# Substitutions in a minibinder against a DUF551 domain-containing protein

The binder covered a broad surface of its target, a DUF551 domain-containing protein from Pseudomonadota. Strands bearing methionine, leucine and tryptophan formed part of this site, and loops and helices added further tryptophans, prolines and charged groups. All structures and binding outcomes here were predicted by computation, and none was measured in an assay.

Target sequence: MSEQAYRAAVDAAVARWRLDRRGEPLTCLAFDGALPGRCHENAAAYVTKHGGEVVRGFLVMHPDGWPEVWVMPHSVVRTETGLVDVTLPADQLRWLGFYPLLDAIDGFEKLAQRFTRESRPIAL

Starting binder sequence: PEYIEEKTENSSYSLYRDPKKDELITRRSYRKDGKNIEIIQIKKNGRWSLIYKTEEGTETFYF

A model of the two together, with the target as the first chain:
């Protein structure tokens, strides 16, 4: 079990956020049967029904004036037209940057569920 | 269950944790330039949510 790899992936997502706060382009796609708070299951269900590929990674949020960023594990779908999120509403996605994992992590969903959602201080 | 609270001049933090129920609630607030921002993280039933509160409204994220 690679807890160390998971934490390194969080740090890599923050490093990429510092360089580009928008992350990868990610659009909202409505999916009948999607459930709030079930991003990993929703992405898998979409791929089973419609094709594509589940992409795991992190959403990064920086509330205006906050001294930290918040890092949330998340799963989306790669389609022929790009990355789509089937879980969050569009007005919430505009707050967030998405950063795909650079390397696969075995047990990513279980590691994400076991650990507290992370925050990282922003260096001035 | 465990409860921790810390406060400073412009910020606050509290944590409630009950490992028998797999429950965790944290609350952080920060005040700067007349703005107050509060973030609440909730873990219940193996799921995380995040509540972001400002004077302009509340957003709840279900990831």
């Amino acid at each position: 079990m690679s807890e160390q790899a998971y934490r390194a992936a969080v740090d890599a997502a923050v490093a990429r956020w510092r360089l580009d706060r928008r992350g990868e382009p990610l659009t909202c796609l409505a999916f009948d049967g999607a459930l709030p708070g079930r991003c990993h299951e929703n992405a898998a269900a979409y791929v089973t029904k419609h094709g594509g590929e589940v992409v795991r990674g992190f959403l990064v949020m920086h509330p205006d004036g906050w001294p930290e960023v918040w890092v949330m594990p998340h799963s989306v779908v790669r389609t022929e037209t790009g990355l789509v999120d089937v879980t969050l509403p569009a007005d919430q996605l505009r707050w967030l940057g998405f950063y795909p994992l650079l390397d696969a992590i075995d047990g990513f969903e279980k590691l994400a569920q076991r650990f507290t959602r992370e925050s990282r201080p922003i260096a001035l | 269950p465990e409860y921790i609270e810390e406060k400073t001049e412009n910020s606050s933090y509290s944590l409630y944790r009950d490992p028998k129920k797999d429950e965790l609630i944290t609350r952080r607030s920060y005040r700067k330039d007349g703005k107050n921002i509060e973030i609440i993280q909730i873990k219940k039933n193996g799921r995380w949510s995040l509540i972001y509160k400002t004077e302009e409204g509340t957003e709840t994220f279900y990831f």

The 63-residue binder initially met the target through strands 3 to 6 and its last residue. Each design was made from the baseline, meaning the best variant so far, and compared with it. Substituted positions always belong to the binder.

## Design 1: Y to I at position 30, W to E at position 48

Y30, on strand 3, lay against target W66 and P67, and W48, on strand 5, against target T116. Relative to the starting baseline, the two substitutions made a better predicted binder, and both were carried forward.

I30 kept only the P67 contact, and E48 rested on target M72. Binder L50 reached target W70, and binder K32 gained a hydrogen bond to the backbone of target G65. These neighboring adjustments may explain the gain, which could not be assigned to either substitution.

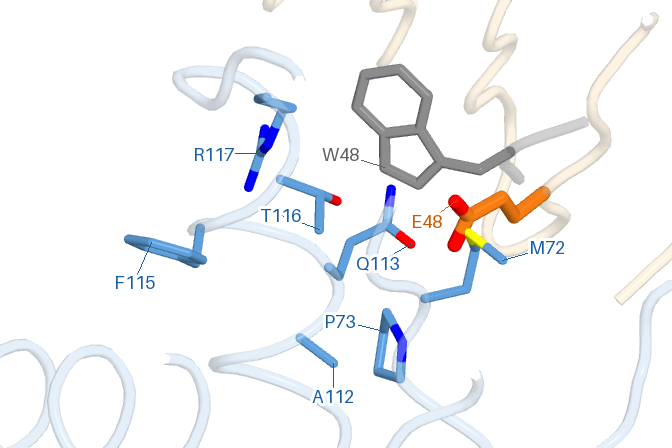
W to E at position 48 near target M72 and T116, with the old side chain gray, the new one orange and target residues blue. Dashes in these pictures mark polar contacts in a single prediction; the text goes by what most predictions agree on, which may be fewer bonds.

## Design 2: Y to F at position 13, K to I at position 43

Y13, on strand 2, had no stable target contact, while K43, on strand 4, hydrogen-bonded to the backbone of target A112. This variant was expected to bind less avidly than the baseline.

F13 also found no partner, and I43 leaned on target T116. Losing the hydrogen bond or the tyrosine hydroxyl may have mattered, but their effects were not separated.

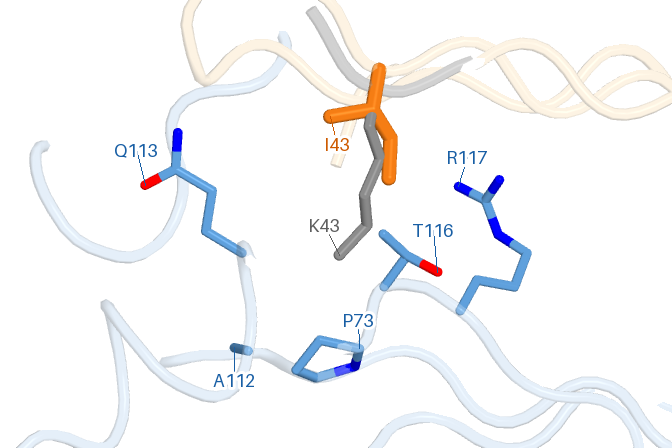
K to I at position 43, with target A112, Q113 and T116.

## Design 3: L to E at position 24, R to N at position 47, E to T at position 59

L24, on strand 3, touched target T116, and R47, on strand 5, lay against the like-charged target R38. E59, on strand 6, hydrogen-bonded to target Q92 and touched W95, close to D91. The complex was predicted to hold far less tightly than the baseline.

No reliable binding arrangement emerged, so new contacts could not be read. Placing a charge at a nonpolar contact and disturbing the Q92 bond were both possible causes.

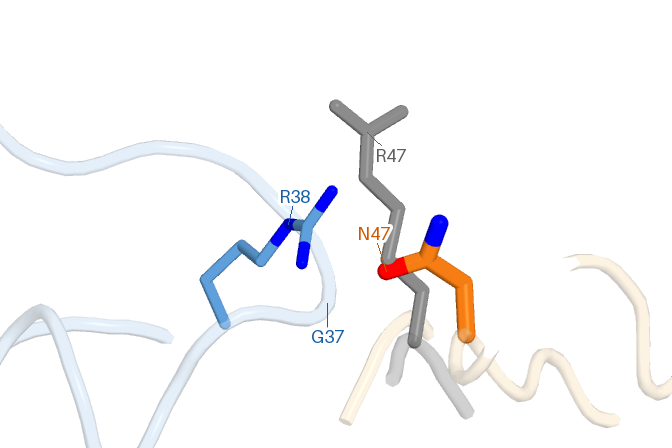
R to N at position 47, with target G37 and R38.

## Design 4: Y to Q at position 13, R to D at position 47

Y13 had no steady partner, and R47 held its positive charge beside target R38. Grafting these substitutions onto the baseline loosened its modelled grip.

D47 formed a salt bridge with R38, Q13 stayed free of the target, and binder K32 lost its bond to target G65. The charge pairing looked favorable, so the contacts did not readily explain the decline.

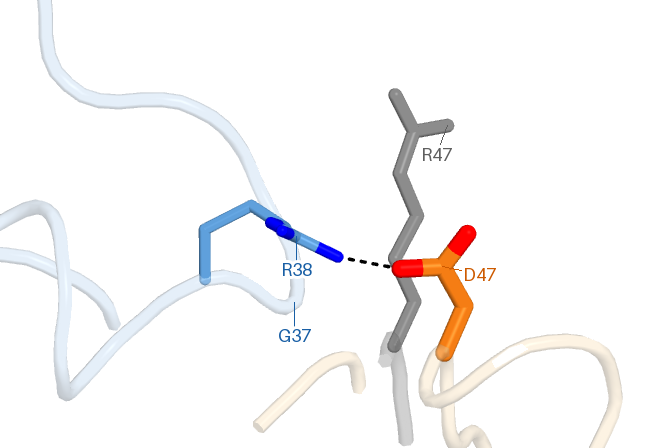
R to D at position 47, beside target G37 and R38.

## Design 5: Y to W at position 52, F to Q at position 63

Y52, on strand 5, touched target P63 and W95. The terminal F63 nestled among target L59, M72, H74 and L88, with a backbone hydrogen bond to C39. The pair of substitutions made a far poorer predicted binder than the baseline.

The variant could not be placed on the target with confidence. A polar glutamine probably suited the largely hydrophobic pocket badly, though the bulkier W52 may have contributed.

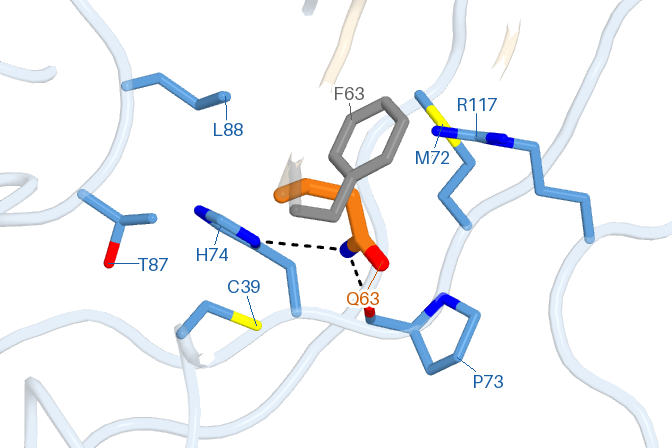
F to Q at position 63, with target C39, M72, H74 and L88.

## Design 6: R to Y at position 17, Y to K at position 52, F to G at position 63

R17, on strand 2, made no lasting contact, Y52 met target P63 and W95, and F63 occupied its pocket. The variant was expected to bind much less avidly than the baseline.

Y17 reached target R117, but K52 only grazed target M61. G63 made backbone hydrogen bonds to target R38 and C39, with no side chain to fill the pocket. These bonds apparently could not make up for removing two aromatic rings.

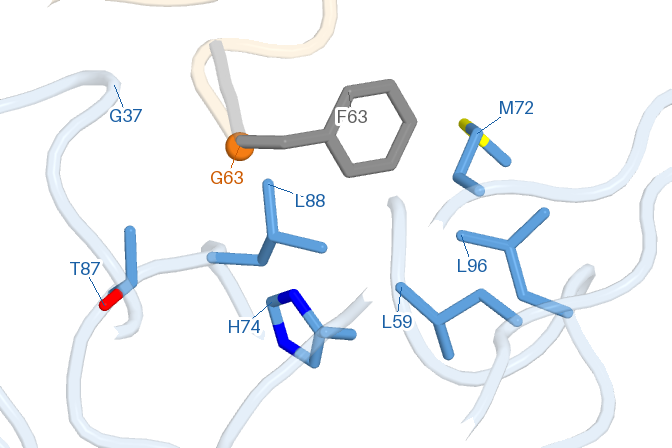
F to G at position 63, with target L59, M72, H74 and L88.

## Design 7: Y to F at position 13, L to V at position 24, K to E at position 43

Y13 lacked a stable contact, L24 touched target T116, and K43 bonded to the backbone of target A112. The computed complex was less tight than the baseline.

Neither F13 nor V24 held a target contact, while E43 lay against T116 and hydrogen-bonded to it. Valine may have been too short, and glutamate could not replace lysine as a donor to a backbone carbonyl.

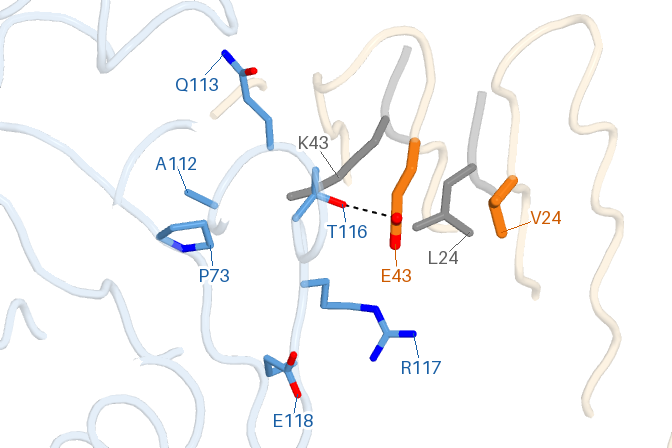
K to E at position 43 and L to V at position 24, with target A112 and T116.

## Design 8: L to P at position 15, K to M at position 43

L15, on strand 2, only brushed target E118, and K43 bonded to target A112. Adding these substitutions to the baseline greatly weakened its predicted grip.

The binder shifted on the target, with M43 against target T116 and P15 making no steady contact. Proline lacks the amide hydrogen used in strand pairing, so it may have distorted the binder's sheet.

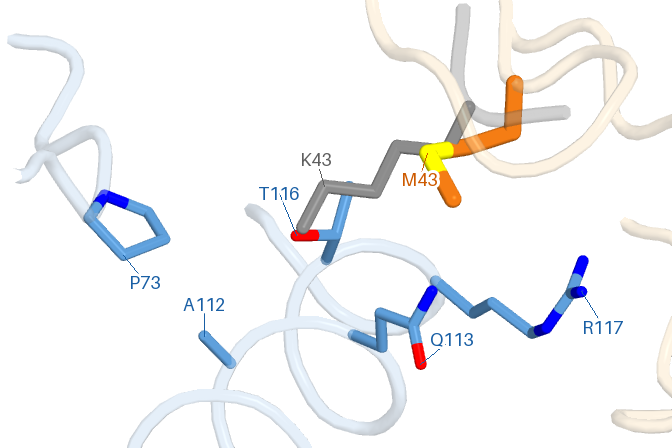
K to M at position 43, with target A112, Q113 and T116.

## Design 9: E to Q at position 48, Y to R at position 52

E48 rested on target M72, and Y52 on target P63 and W95. Relative to the baseline, the result was a poorer predicted binder.

Q48 scarcely reached M72, and R52 only skimmed target M61 and W95. Binder K32 and E59 each lost a contact too. Thinner packing over these hydrophobic target residues was the likely cost.

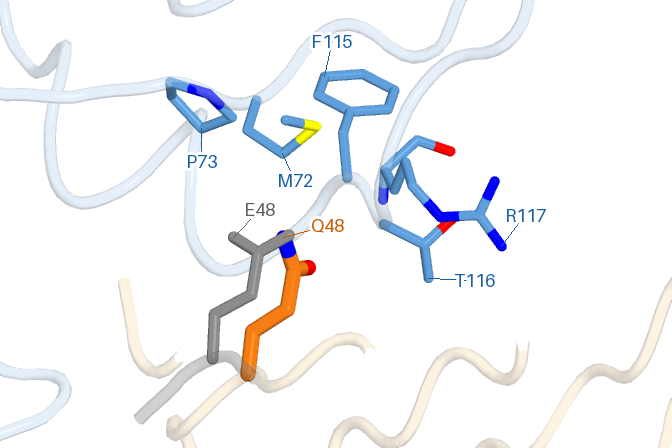
E to Q at position 48, with target M72, P73 and T116.

## Design 10: E to D at position 48, F to G at position 61

E48 touched target M72, while F61, on strand 6, sat against target M61, Q92 and W95. This binder was expected to bind far less avidly than the baseline.

Its placement was too uncertain to assign contacts. Glycine removed a large hydrophobic side chain and generally destabilizes strands, making it the likelier cause, although the shorter D48 was not tested alone.

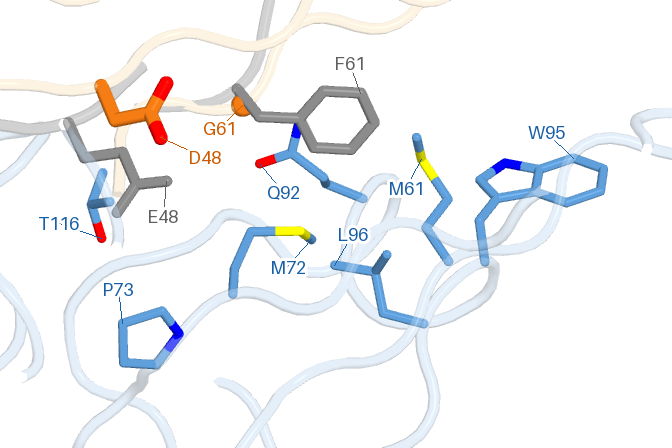
F to G at position 61 and E to D at position 48, with target M61, M72, Q92 and W95.

## Design 11: K to W at position 32, Y to H at position 52

K32, on strand 3, hydrogen-bonded to the backbone of target G65, and Y52 spanned target P63 and W95. The modelled complex held much less tightly than the baseline.

W32 lay on G65 without the bond, and H52 kept only P63. Binder E59 also parted from W95, so reduced cover of that tryptophan plausibly contributed.

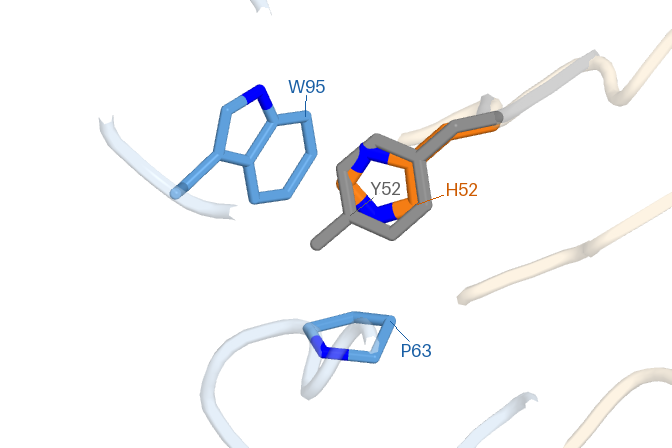
Y to H at position 52, with target P63 and W95.

## Design 12: R to W at position 28, I to F at position 39, F to Y at position 61

R28, on strand 3, formed a salt bridge with target E68 and touched W70. I39, on strand 4, met target P63 and W70, and F61 met target M61, Q92 and W95. Together the substitutions sharply loosened the baseline's predicted grip.

W28 and F39 each touched more residues, including target W66, and Y61 added a hydrogen bond to W95. However, the salt bridge vanished, binder Y52 left W95, and binder E59 lost its bond to Q92. The added bulk may have displaced more useful interactions than it supplied.

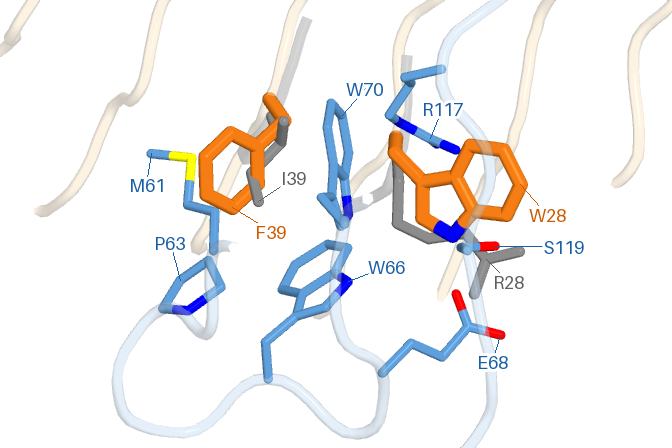
R to W at position 28 and I to F at position 39, with target W66, E68 and W70.

## Design 13: I to S at position 37, K to I at position 43, E to W at position 48

I37, on strand 4, touched target W66, K43 bonded to target A112, and E48 touched target M72. The three substitutions made a far better predicted binder, which became the new baseline.

S37 stayed against W66 and added a hydrogen bond to it. I43 met target T116, and the restored W48 spread across target M72, P73 and T116. I43 had appeared in a poorer variant in design 2, and W48 had been removed in a better one in design 1. The two may therefore work as a hydrophobic pair, or S37 may have supplied much of the gain.

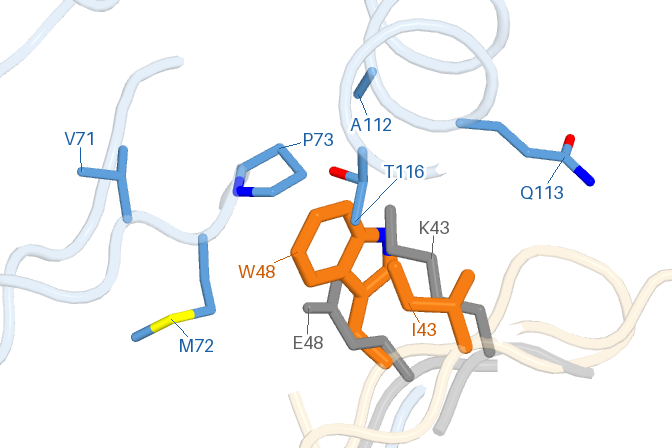
E to W at position 48 and K to I at position 43, with target M72, P73 and T116.

## Design 14: Q to N at position 41, F to Y at position 61, F to V at position 63

Q41, on strand 4, touched target W70. F61 lay against target M61, Q92, W95 and now L96, and F63 filled its pocket. The variant was expected to bind far less avidly than the new baseline.

N41 and Y61 kept those contacts, and Y61 hydrogen-bonded to W95. V63 retained target C39 and M72 but lost L59, H74 and L88. An underfilled pocket was a likely cause, perhaps compounded by the hydroxyl at position 61.

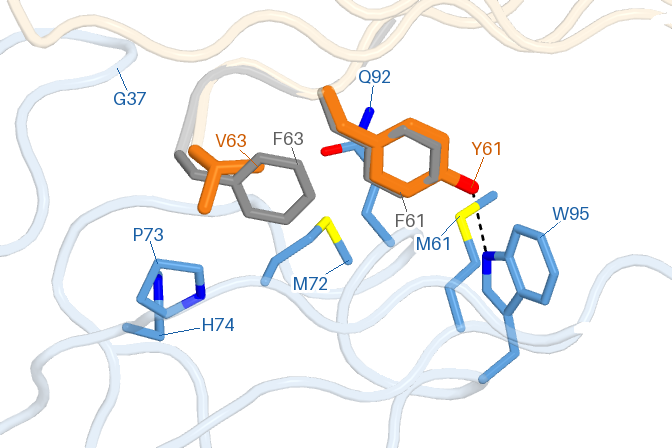
F to V at position 63 and F to Y at position 61, with target M61, M72, H74 and W95.

## Design 15: E to K at position 38, E to R at position 59, F to H at position 61

E38, on strand 4, grazed target W66, E59 bonded to target Q92, and F61 covered the patch around target M61 and W95. The complex was predicted to be much less tight than the baseline.

K38 remained marginal, and R59 found no stable partner, not even target D91. H61 kept only Q92, suggesting that a smaller, more polar ring served this hydrophobic patch poorly.

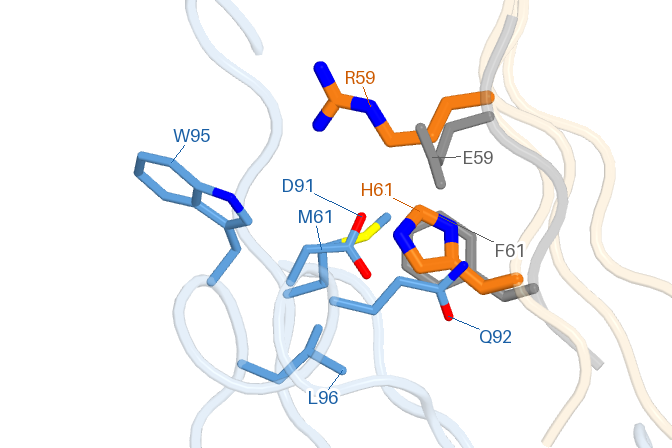
F to H at position 61 and E to R at position 59, with target M61, D91, Q92 and W95.

## Design 16: Y to L at position 52, Y to R at position 62

Y52 touched target M61, P63 and W95. Y62, on strand 6, lay on target P36 and made a backbone hydrogen bond with G37. The substitutions left the predicted grip about unchanged, and the baseline was retained.

L52 kept W95, and R62 preserved both contacts of Y62. Nonpolar contact with W95 may have been enough at position 52, while the backbone bond at position 62 did not require tyrosine.

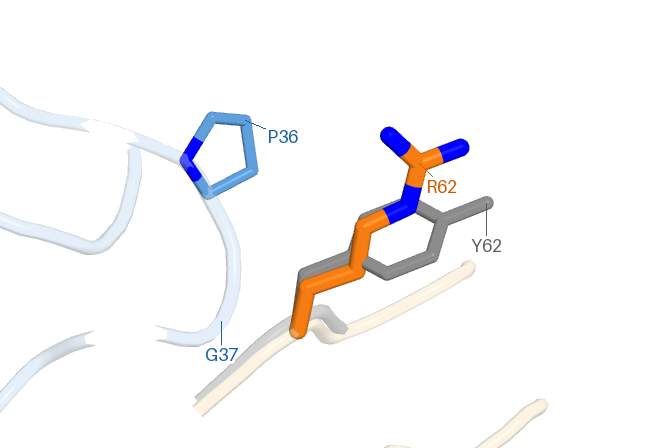
Y to R at position 62, with target P36 and G37.

## Design 17: E to D at position 6, Y to W at position 13

E6, on strand 1, brushed target R120, and in this baseline Y13 rested against the same residue. The variant was expected to bind about as avidly as the baseline and was not carried forward.

Neither D6 nor W13 held a target contact, which suggested that touching R120 contributed little.

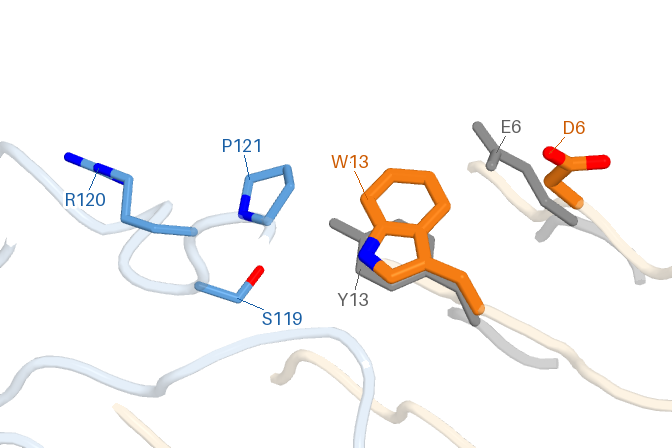
Y to W at position 13 and E to D at position 6, with target S119, R120 and P121.

## The best design

Design 13 ranked highest, with a confidently modelled interface and far better predicted binding than the start. It carried Y to I at position 30, I to S at position 37 and K to I at position 43, while position 48 had returned to tryptophan.

Final binder sequence: PEYIEEKTENSSYSLYRDPKKDELITRRSIRKDGKNSEIIQIIKNGRWSLIYKTEEGTETFYF

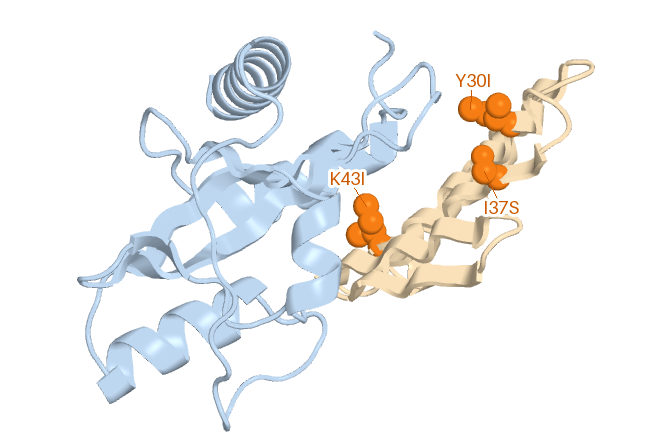
The final complex, with the target pale blue, the binder pale orange and side chains differing from the start as orange spheres.

## What this target wants from a binder

The predictions favored phenylalanine at binder positions 61 and 63, the first against target M61, W95 and L96, the second among target L59, M72, H74 and L88. Every design that replaced either fared far worse, although all carried other substitutions too. Position 52 did best with a side chain that reached target W95, whether tyrosine or leucine. Position 62 accepted arginine with its backbone bond intact.

Elsewhere, the favored combination put hydrophobic I43 and W48 against target T116, and a small hydrogen-bonding S37 with I30 at target W66. It retained binder I39 on target W70 and the salt bridge from binder R28 to target E68.

The predictions disfavored designs with proline or glycine substituted into strands, lysine, arginine or histidine at position 52, or extra aromatic bulk around target W70. A new salt bridge or hydrogen bond did not by itself ensure better predicted binding.